# Substitutions in a nanobody against a Nudix hydrolase domain

The target is a Nudix hydrolase domain-containing protein from Candidatus Magasanikbacteria.

Target sequence: MKTIIAAGPVIIENEKVLLNKEQKDYGITRWLFPGGKKENNETPEETCTREVKEEMGIDIEIIRPLNTIERDDGDIHWILYHFLARRIGEIKPGVDIVEWGWFDIYHLPSDCSPNVITIINEYKNML

Starting nanobody, numbered sequentially along the chain: QVQLVESGGGLVQAGGSLRLSCAVSGRTSSIGSMGWFRQAPGKEREFVAGILWIGGGTYVADSAKGRFTISRDNAKNSVYLQMDSLKPEDTALYYCAANVKDLQYIPLKEKKYDYWGQGTQVTVSS

Backbone model:
């Protein structure tokens, strides 16, 4: 079983979370937190910071970790790291970002990835 | 197996509207996403719009953005393409297609779609 590690920031302003849709070789994604796969010997925090810079053109200040989600998908074991974070700078989406926006954490789009739903529900329960 | 039957094509004047329907039957629980493609004479088949089966998220190609809307009626197992502000360059044979391999993406390439309808002609006159 191969393990793939991914990480991304959860950025919430005025009760709205930053999400994006990306064009992959296979097609257009569901709504996701910004983020992506770990490269080389990065920590999850380093992956998170690098990926959001690549995807959204911003720097971040990581506030604290949120829950890690582990899932099996065929022969792949996924480990998804999430970090509550504050953005620094204005969003400038990367070329592969086909859509992005701020979404009400109480009325998320129905086509969010499952981890978005899980993490935002847990965030709301901590308020 | 999934069967797809398009309807609703026809002749319409520029600026007009049409609504295409795709009736979906068979093993619909296997569907990840549905798409509309079109093929004008002498051109390659191109993606127009797609919809995720679960969750209902959509994506519309740039050439149709703001004019075309894809939707689904869960009760009737039908997918619709509402086409407004039609232009002569929208003249094409329109196909609905189903992807059963991936539940997480709306594929943009025709080779990613497993089942196809026979097509319905849309002709937009000036």
């Amino acid at each position: 079983m191969k393990t793939i590690i991914a990480a991304g920031p959860v950025i919430i302003e005025n009760e709205k979370v930053l999400l994006n849709k990306e064009q992959k070789d296979y097609g257009i994604t569901r709504w996701l937190f910004p983020g992506g796969k770990k490269e080389n010997n990065e920590t999850p925090e380093e992956t998170c910071t690098r990926e959001v810079k690549e995807e959204m053109g911003i720097d971040i200040e990581i506030i604290r970790p949120l829950n890690t989600i582990e899932r099996d998908d065929g022969d792949i074991h996924w480990i998804l790291y999430h970090f509550l974070a504050r953005r620094i700078g204005e969003i400038k989406p990367g070329v592969d970002i086909v859509e992005w926006g701020w979404f009400d954490i109480y009325h998320l789009p129905s086509d969010c990835s499952p981890n978005v739903i899980t993490i935002i529900n847990e965030y709301k329960n901590m308020l | 197996q999934v069967q797809l039957v398009e309807s609703g094509g026809g002749l319409v004047q520029a600026g007009g509207s049409l609504r295409l329907s795709c009736a979906v039957s068979g093993r619909t629980s296997s569907i990840g996403s549905m798409g509309w493609f079109r093929q004008a004479p002498g051109k390659e088949r191109e993606f127009v719009a797609g919809i995720l089966w679960i969750g209902g998220g959509t994506y519309v190609a740039d050439s149709a953005k703001g004019r075309f809307t894809i939707s689904r009626d869960n009760a009737k197992n039908s997918v619709y393409l509402q086409m407004d502000s039609l232009k002569p360059e929208d003249t094409a044979l329109y196909y609905c297609a189903a992807n059963v391999k991936d539940l997480q993406y709306i594929p943009l390439k025709e080779k990613k779609y497993d089942y196809w309808g026979q097509g319905t002609q849309v002709t937009v006159s000036s």

All structures and binding changes described here are computed predictions, not experimental observations.

## Step 1: Y59W and I106L

Combining Y59W in CDR2 with I106L in CDR3 leaves predicted affinity essentially unchanged. Trp59 keeps the tyrosine's contacts with target Ile28 and Val98 and also reaches Glu99. Leu106 retains the main-chain hydrogen bond with target Ile28, which needs no particular side chain.

Elsewhere, binder Leu108 gains contact with target Gly27, but binder Leu103 and Gln104 lose their hydrogen bonds to target Arg30, and binder Tyr105 leaves Ile28. The gains and losses may cancel, and the starting design remains the running best.

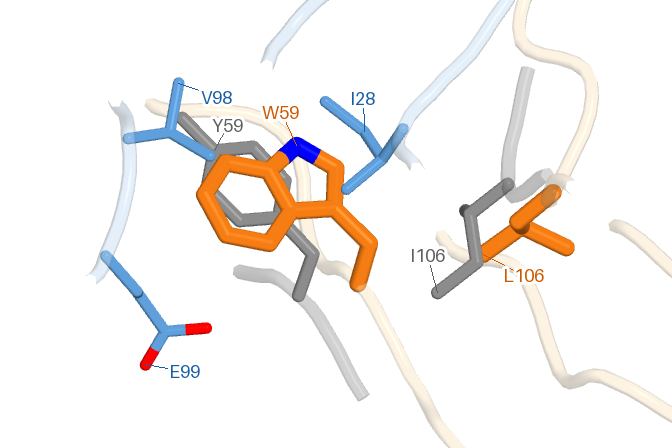
Y59W and I106L beside target Ile28, Val98 and Glu99, with old side chains gray, new ones orange and target residues blue. Throughout, dashed lines are the polar contacts of just the one model drawn; only those that persist from model to model count as bonds in the text.

## Step 2: L52Q and G57E

With L52Q and G57E, both in CDR2, computed binding goes down sharply. In the running best, Leu52 rests against target Arg30, while Gly57 grazes target Lys21 and Asp111. The variant cannot be placed reliably, so its contacts are unknown. Losing a hydrophobic contact or bringing a carboxylate near Asp111 could each be responsible.

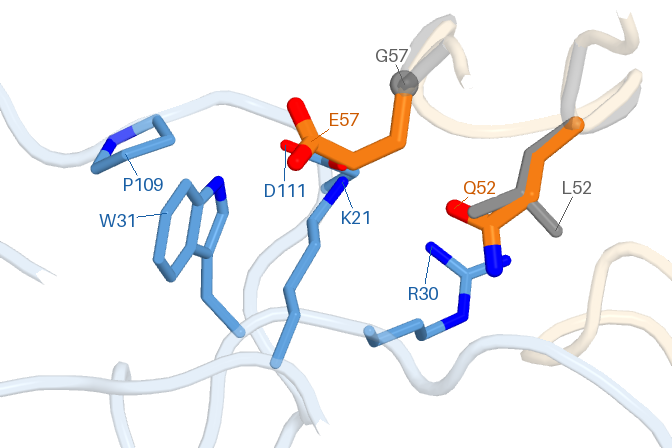
L52Q and G57E superimposed on the earlier design's pose, near target Lys21, Arg30 and Asp111.

## Step 3: I54L and Y59R

The CDR2 pair I54L and Y59R is predicted to be very damaging. Binder Ile54 makes a backbone hydrogen bond to target Arg30, and binder Tyr59 covers target Ile28 and Val98, but the variant yields no dependable complex. A charged arginine seems a poor match for that hydrophobic patch, although the leucine may contribute too.

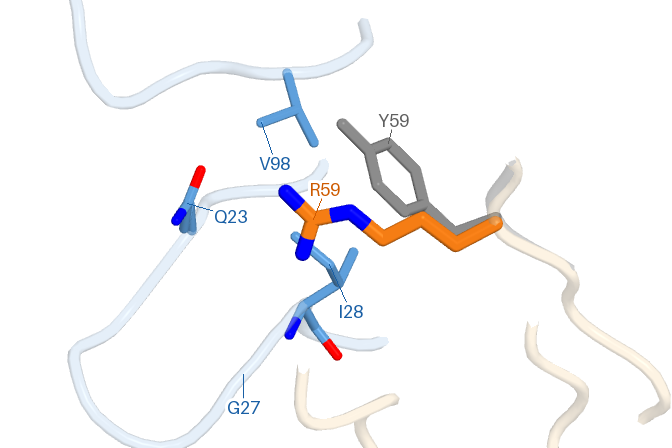
Y59R overlaid on the earlier design's pose, with target Gln23, Gly27, Ile28 and Val98.

## Step 4: L108V

L108V, alone in CDR3, comes out far behind in the prediction. The leucine lies against target Gln23 and Ile28, and with valine the binding mode becomes uncertain. Valine is still hydrophobic, but it is shorter and branches nearer the backbone, so reach or shape probably matters here.

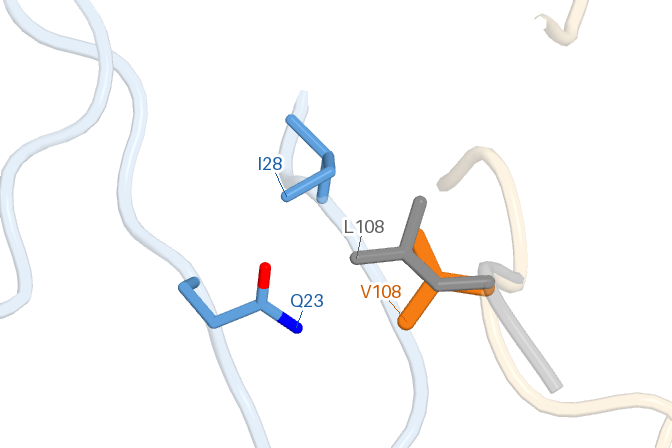
L108V next to target Gln23 and Ile28.

## Step 5: G57R and L108I

Predicted affinity is much lower with G57R and L108I. No trustworthy arrangement replaces the old one, where binder Gly57 skims target Lys21 and Asp111 and binder Leu108 meets target Gln23 and Ile28. Isoleucine shares valine's early branching, which fits a preference for leucine's shape, but a bulky arginine replacing glycine could equally explain the loss.

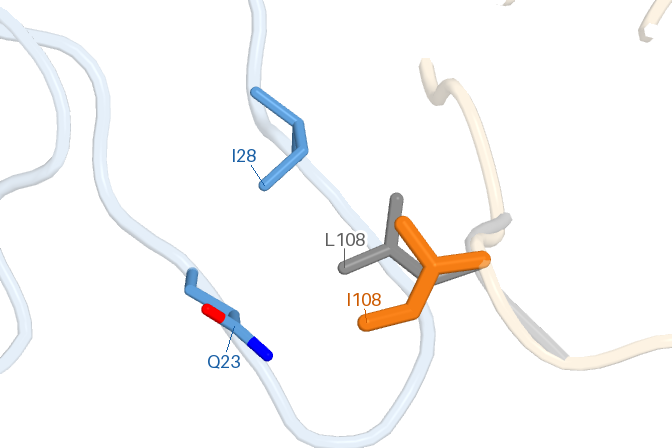
L108I placed on the earlier design's pose, beside target Gln23 and Ile28.

## Step 6: Q104D

The CDR3 substitution Q104D is predicted to be tolerated, with no clear gain. The glutamine's hydrogen bond to target Arg30 becomes a salt bridge, while binder Tyr105 loses contact with target Ile28. Pairing charges means stripping water from both, which may offset the attraction. The running best keeps Gln104.

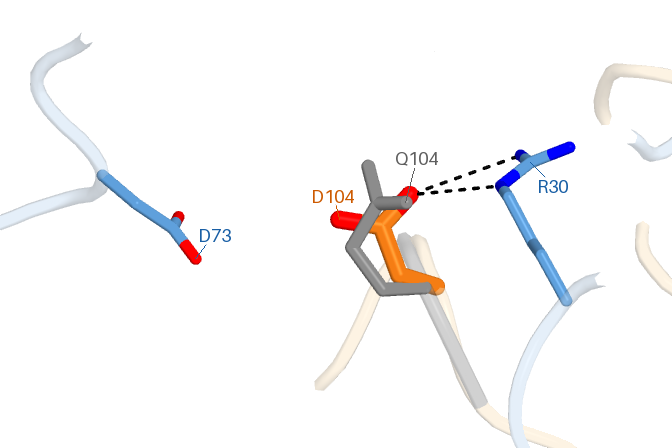
Q104D with target Arg30 and Asp73.

## Step 7: I54F

I54F is predicted to diminish binding greatly. Ile54 bonds to target Arg30 through its backbone, yet the phenylalanine variant has no well-defined placement. A backbone contact does not make the side chain freely replaceable: the ring may crowd its neighbors or reshape CDR2.

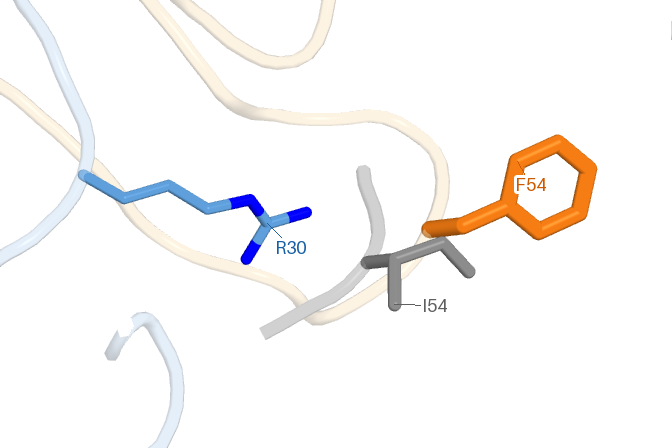
I54F beside target Arg30.

## Step 8: L52F

L52F is predicted to boost binding greatly. Where leucine contacts only target Arg30, phenylalanine spans both Thr29 and Arg30. A broad, flat ring plausibly covers this stretch more fully, and aromatic faces generally pair well with arginine. Binder Tyr105 loses its contact with target Ile28, apparently an affordable cost. The Phe52 design becomes the running best.

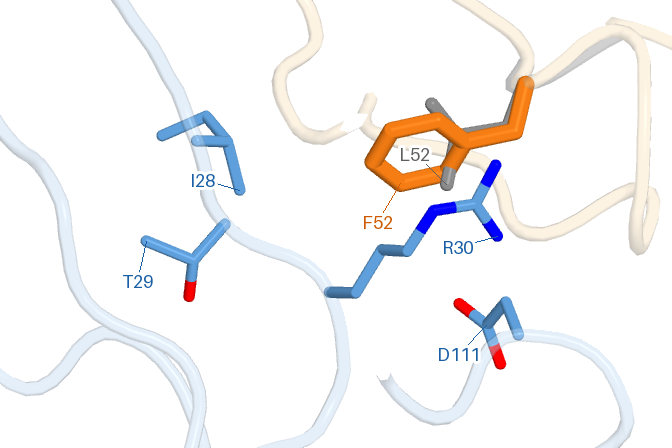
L52F among target Ile28, Thr29, Arg30 and Asp111.

## Step 9: I54P

Computed binding drops steeply with I54P. The backbone hydrogen bond to target Arg30 disappears, leaving only a glancing contact, and binder Phe52 comes away from target Thr29. Proline restricts the main chain, so it probably bends CDR2 out of the shape that supports both interactions.

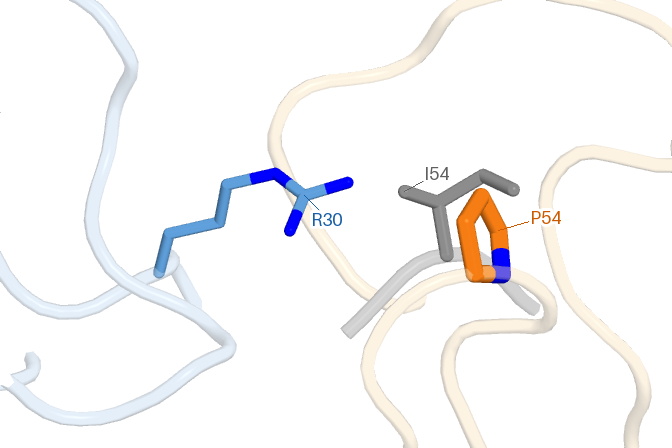
I54P beside target Arg30.

## Step 10: F52L and Q104V

Together, F52L and Q104V fall far behind the running best in the prediction. Before the change, binder Phe52 covers target Thr29 and Arg30, and binder Gln104 holds Arg30 through both main-chain and side-chain hydrogen bonding. Afterwards there is no credible docking geometry.

Restoring leucine presumably surrenders the gain of step 8. However, this variant differs from the starting design only by Val104, and that design does have a defined interface. With aspartate tolerated in step 6, this suggests that position 104 needs a polar partner for Arg30.

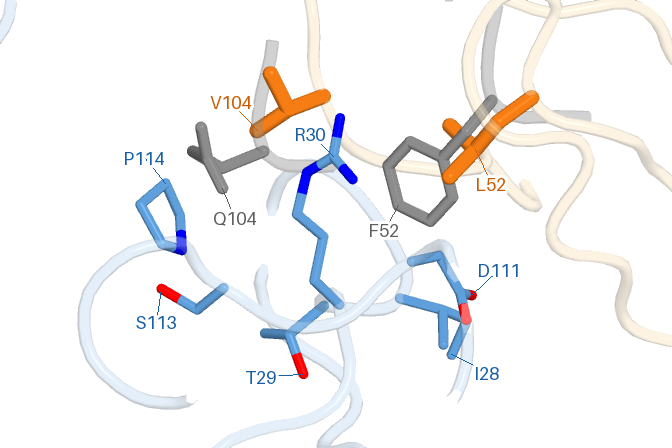
F52L and Q104V, with target residues including Ile28, Thr29 and Arg30.

## Step 11: Y59F

Y59F comes out about level in the prediction. Phenylalanine sits against target Ile28 as tyrosine does, and binder Tyr105 regains contact with that residue. The hydroxyl at position 59 therefore looks dispensable, but removing it brings no clear benefit, and Tyr59 stays.

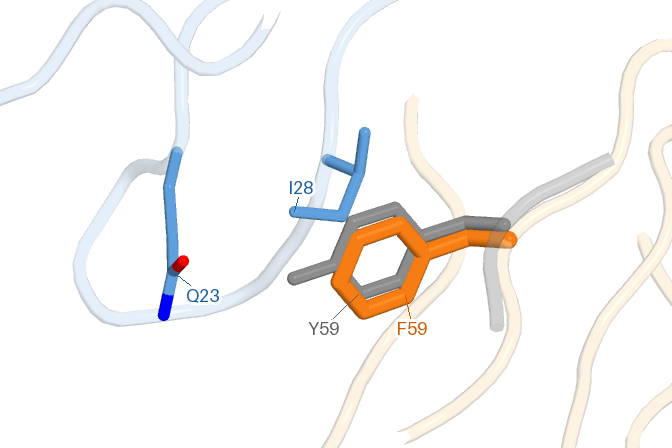
Y59F near target Gln23 and Ile28.

## Step 12: Y59S and P107H

Predicted affinity is lower when Y59S is combined with P107H in CDR3. Ser59 hardly reaches target Ile28, and His107, like the proline, only brushes target Tyr26 and Gly27. Contacts around Tyr26 rearrange: binder Leu108 and Lys112 settle against it, Leu108 adds a main-chain hydrogen bond, and binder Tyr105 loses its own hydrogen bond to it. Losing the ring over Ile28 is a plausible cause, although the histidine's effect cannot be separated.

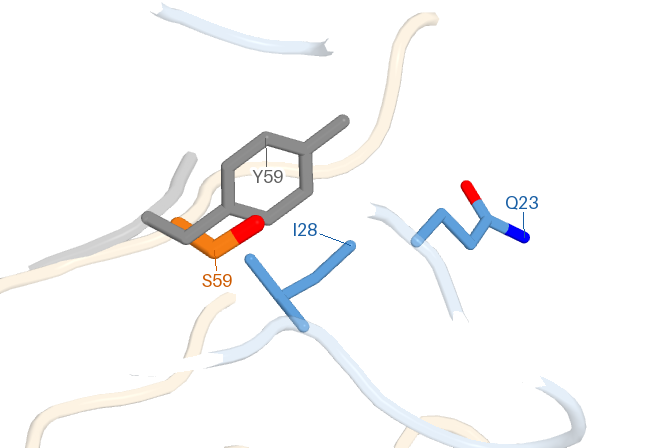
Y59S near target Gln23 and Ile28.

## Step 13: L103P and K112Y

The CDR3 pair L103P and K112Y is predicted to be advantageous. Pro103 preserves the backbone hydrogen bond to target Arg30. Whereas Lys112 has only marginal contact with target Tyr26, Tyr112 leans on it and hydrogen-bonds to target Asp25. Binder Lys109 also gains a salt bridge with Asp25, though binder Tyr105 loses its hydrogen bond to Tyr26.

Closer engagement of this target loop may explain the gain, but proline could also stiffen CDR3 in a useful shape, and neither substitution is tested alone. Both join Phe52 in the running best.

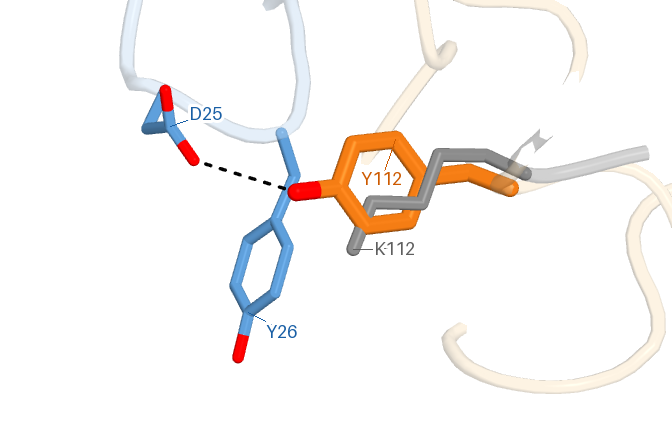
K112Y with target Asp25 and Tyr26.

## Step 14: G57L

G57L sends computed binding far down. Gly57 makes only light contact with target Asp111, yet leucine here leaves the nanobody without a convincing position on the target. There may be no room for a side chain, or CDR2 may need backbone angles that only glycine adopts easily.

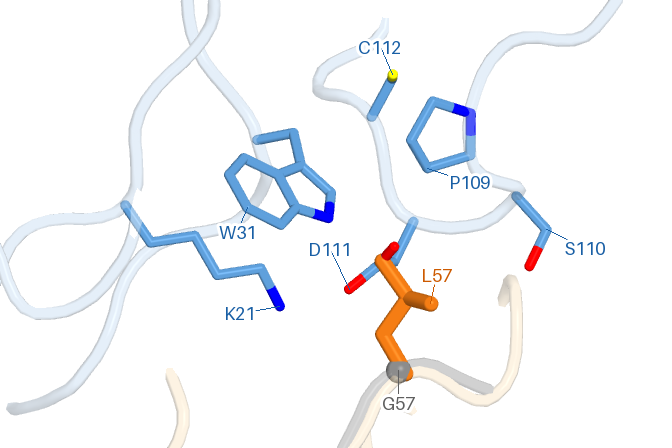
G57L superimposed on the earlier design's pose, near target Lys21, Trp31, Ser110 and Asp111.

## Step 15: G57A and Y59R

Pairing G57A with Y59R is predicted to diminish binding severely. In the running best, Gly57 lies by target Asp111 and Tyr59 against target Ile28, while the variant's placement is too uncertain to assign contacts. Even a methyl group may be too much at position 57, but Arg59 also features in the loss at step 3, so either could be at fault.

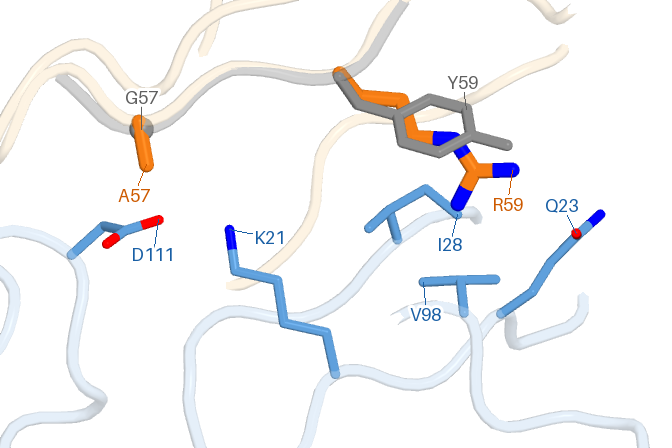
G57A and Y59R overlaid on the earlier design's pose, with target Lys21, Ile28, Val98 and Asp111.

## Step 16: I54R and Y112V

The variant carrying I54R and Y112V comes out behind in the prediction. Arg54 keeps the backbone hydrogen bond to target Arg30. Val112 still contacts target Tyr26 but has no hydroxyl to offer target Asp25, and binder Lys109 loses its salt bridge there. Binder Tyr59 picks up target Val98. The weaker hold on Asp25 is a reasonable explanation, though a positive charge near Arg30 may also hurt. The running best is unchanged.

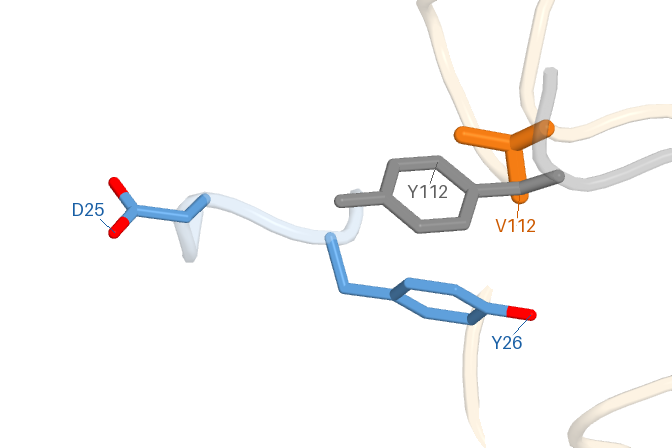
Y112V with target Asp25 and Tyr26.

## The final design

The overall best design carries L52F, L103P and K112Y. It comes out far ahead of the start in the prediction, and its interface is modelled with moderate confidence.

Final sequence: QVQLVESGGGLVQAGGSLRLSCAVSGRTSSIGSMGWFRQAPGKEREFVAGIFWIGGGTYVADSAKGRFTISRDNAKNSVYLQMDSLKPEDTALYYCAANVKDPQYIPLKEKYYDYWGQGTQVTVSS

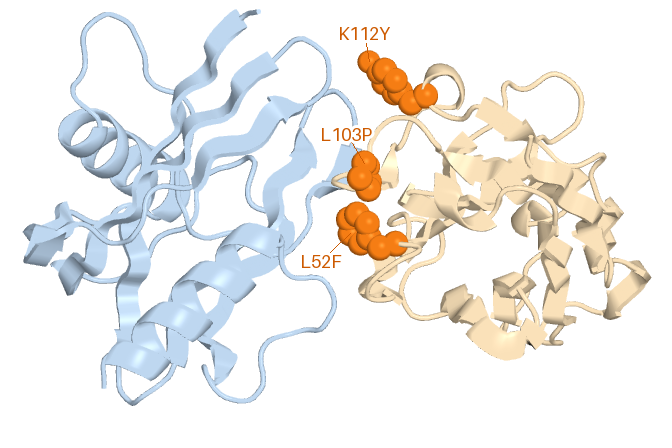
The whole final complex, with the target pale blue, the binder pale orange and side chains that differ from the start as orange spheres.

## What this target wants from a binder

The predictions favor a binder that follows the target segment from Gln23 to Arg30, often through main-chain hydrogen bonds. The backbones of binder Ile54, Pro103 and Gln104 engage target Arg30, that of Ile106 pairs with target Ile28, and that of Gly55 reaches target Ser110 in a separate loop.

Around these bonds, they favor aromatic side chains: phenylalanine at binder position 52 over target Thr29 and Arg30, and a ring at 59 against target Ile28. Binder Tyr105, never varied, lies along target Lys24, Tyr26, Gly27 and Thr29. Position 108 appears to need leucine, and 104 a polar residue such as glutamine or aspartate. Binder Tyr112, favored together with Pro103, covers target Tyr26 and joins binder Lys109 in holding target Asp25.

The predictions argue against phenylalanine or proline at binder position 54, valine at 104 or 108, and leucine at 57. Paired substitutions add less certain warnings against any other replacement of Ile54 or Gly57, and against arginine or serine at 59. Even where a residue shows little side-chain contact, the predictions often favor keeping its shape.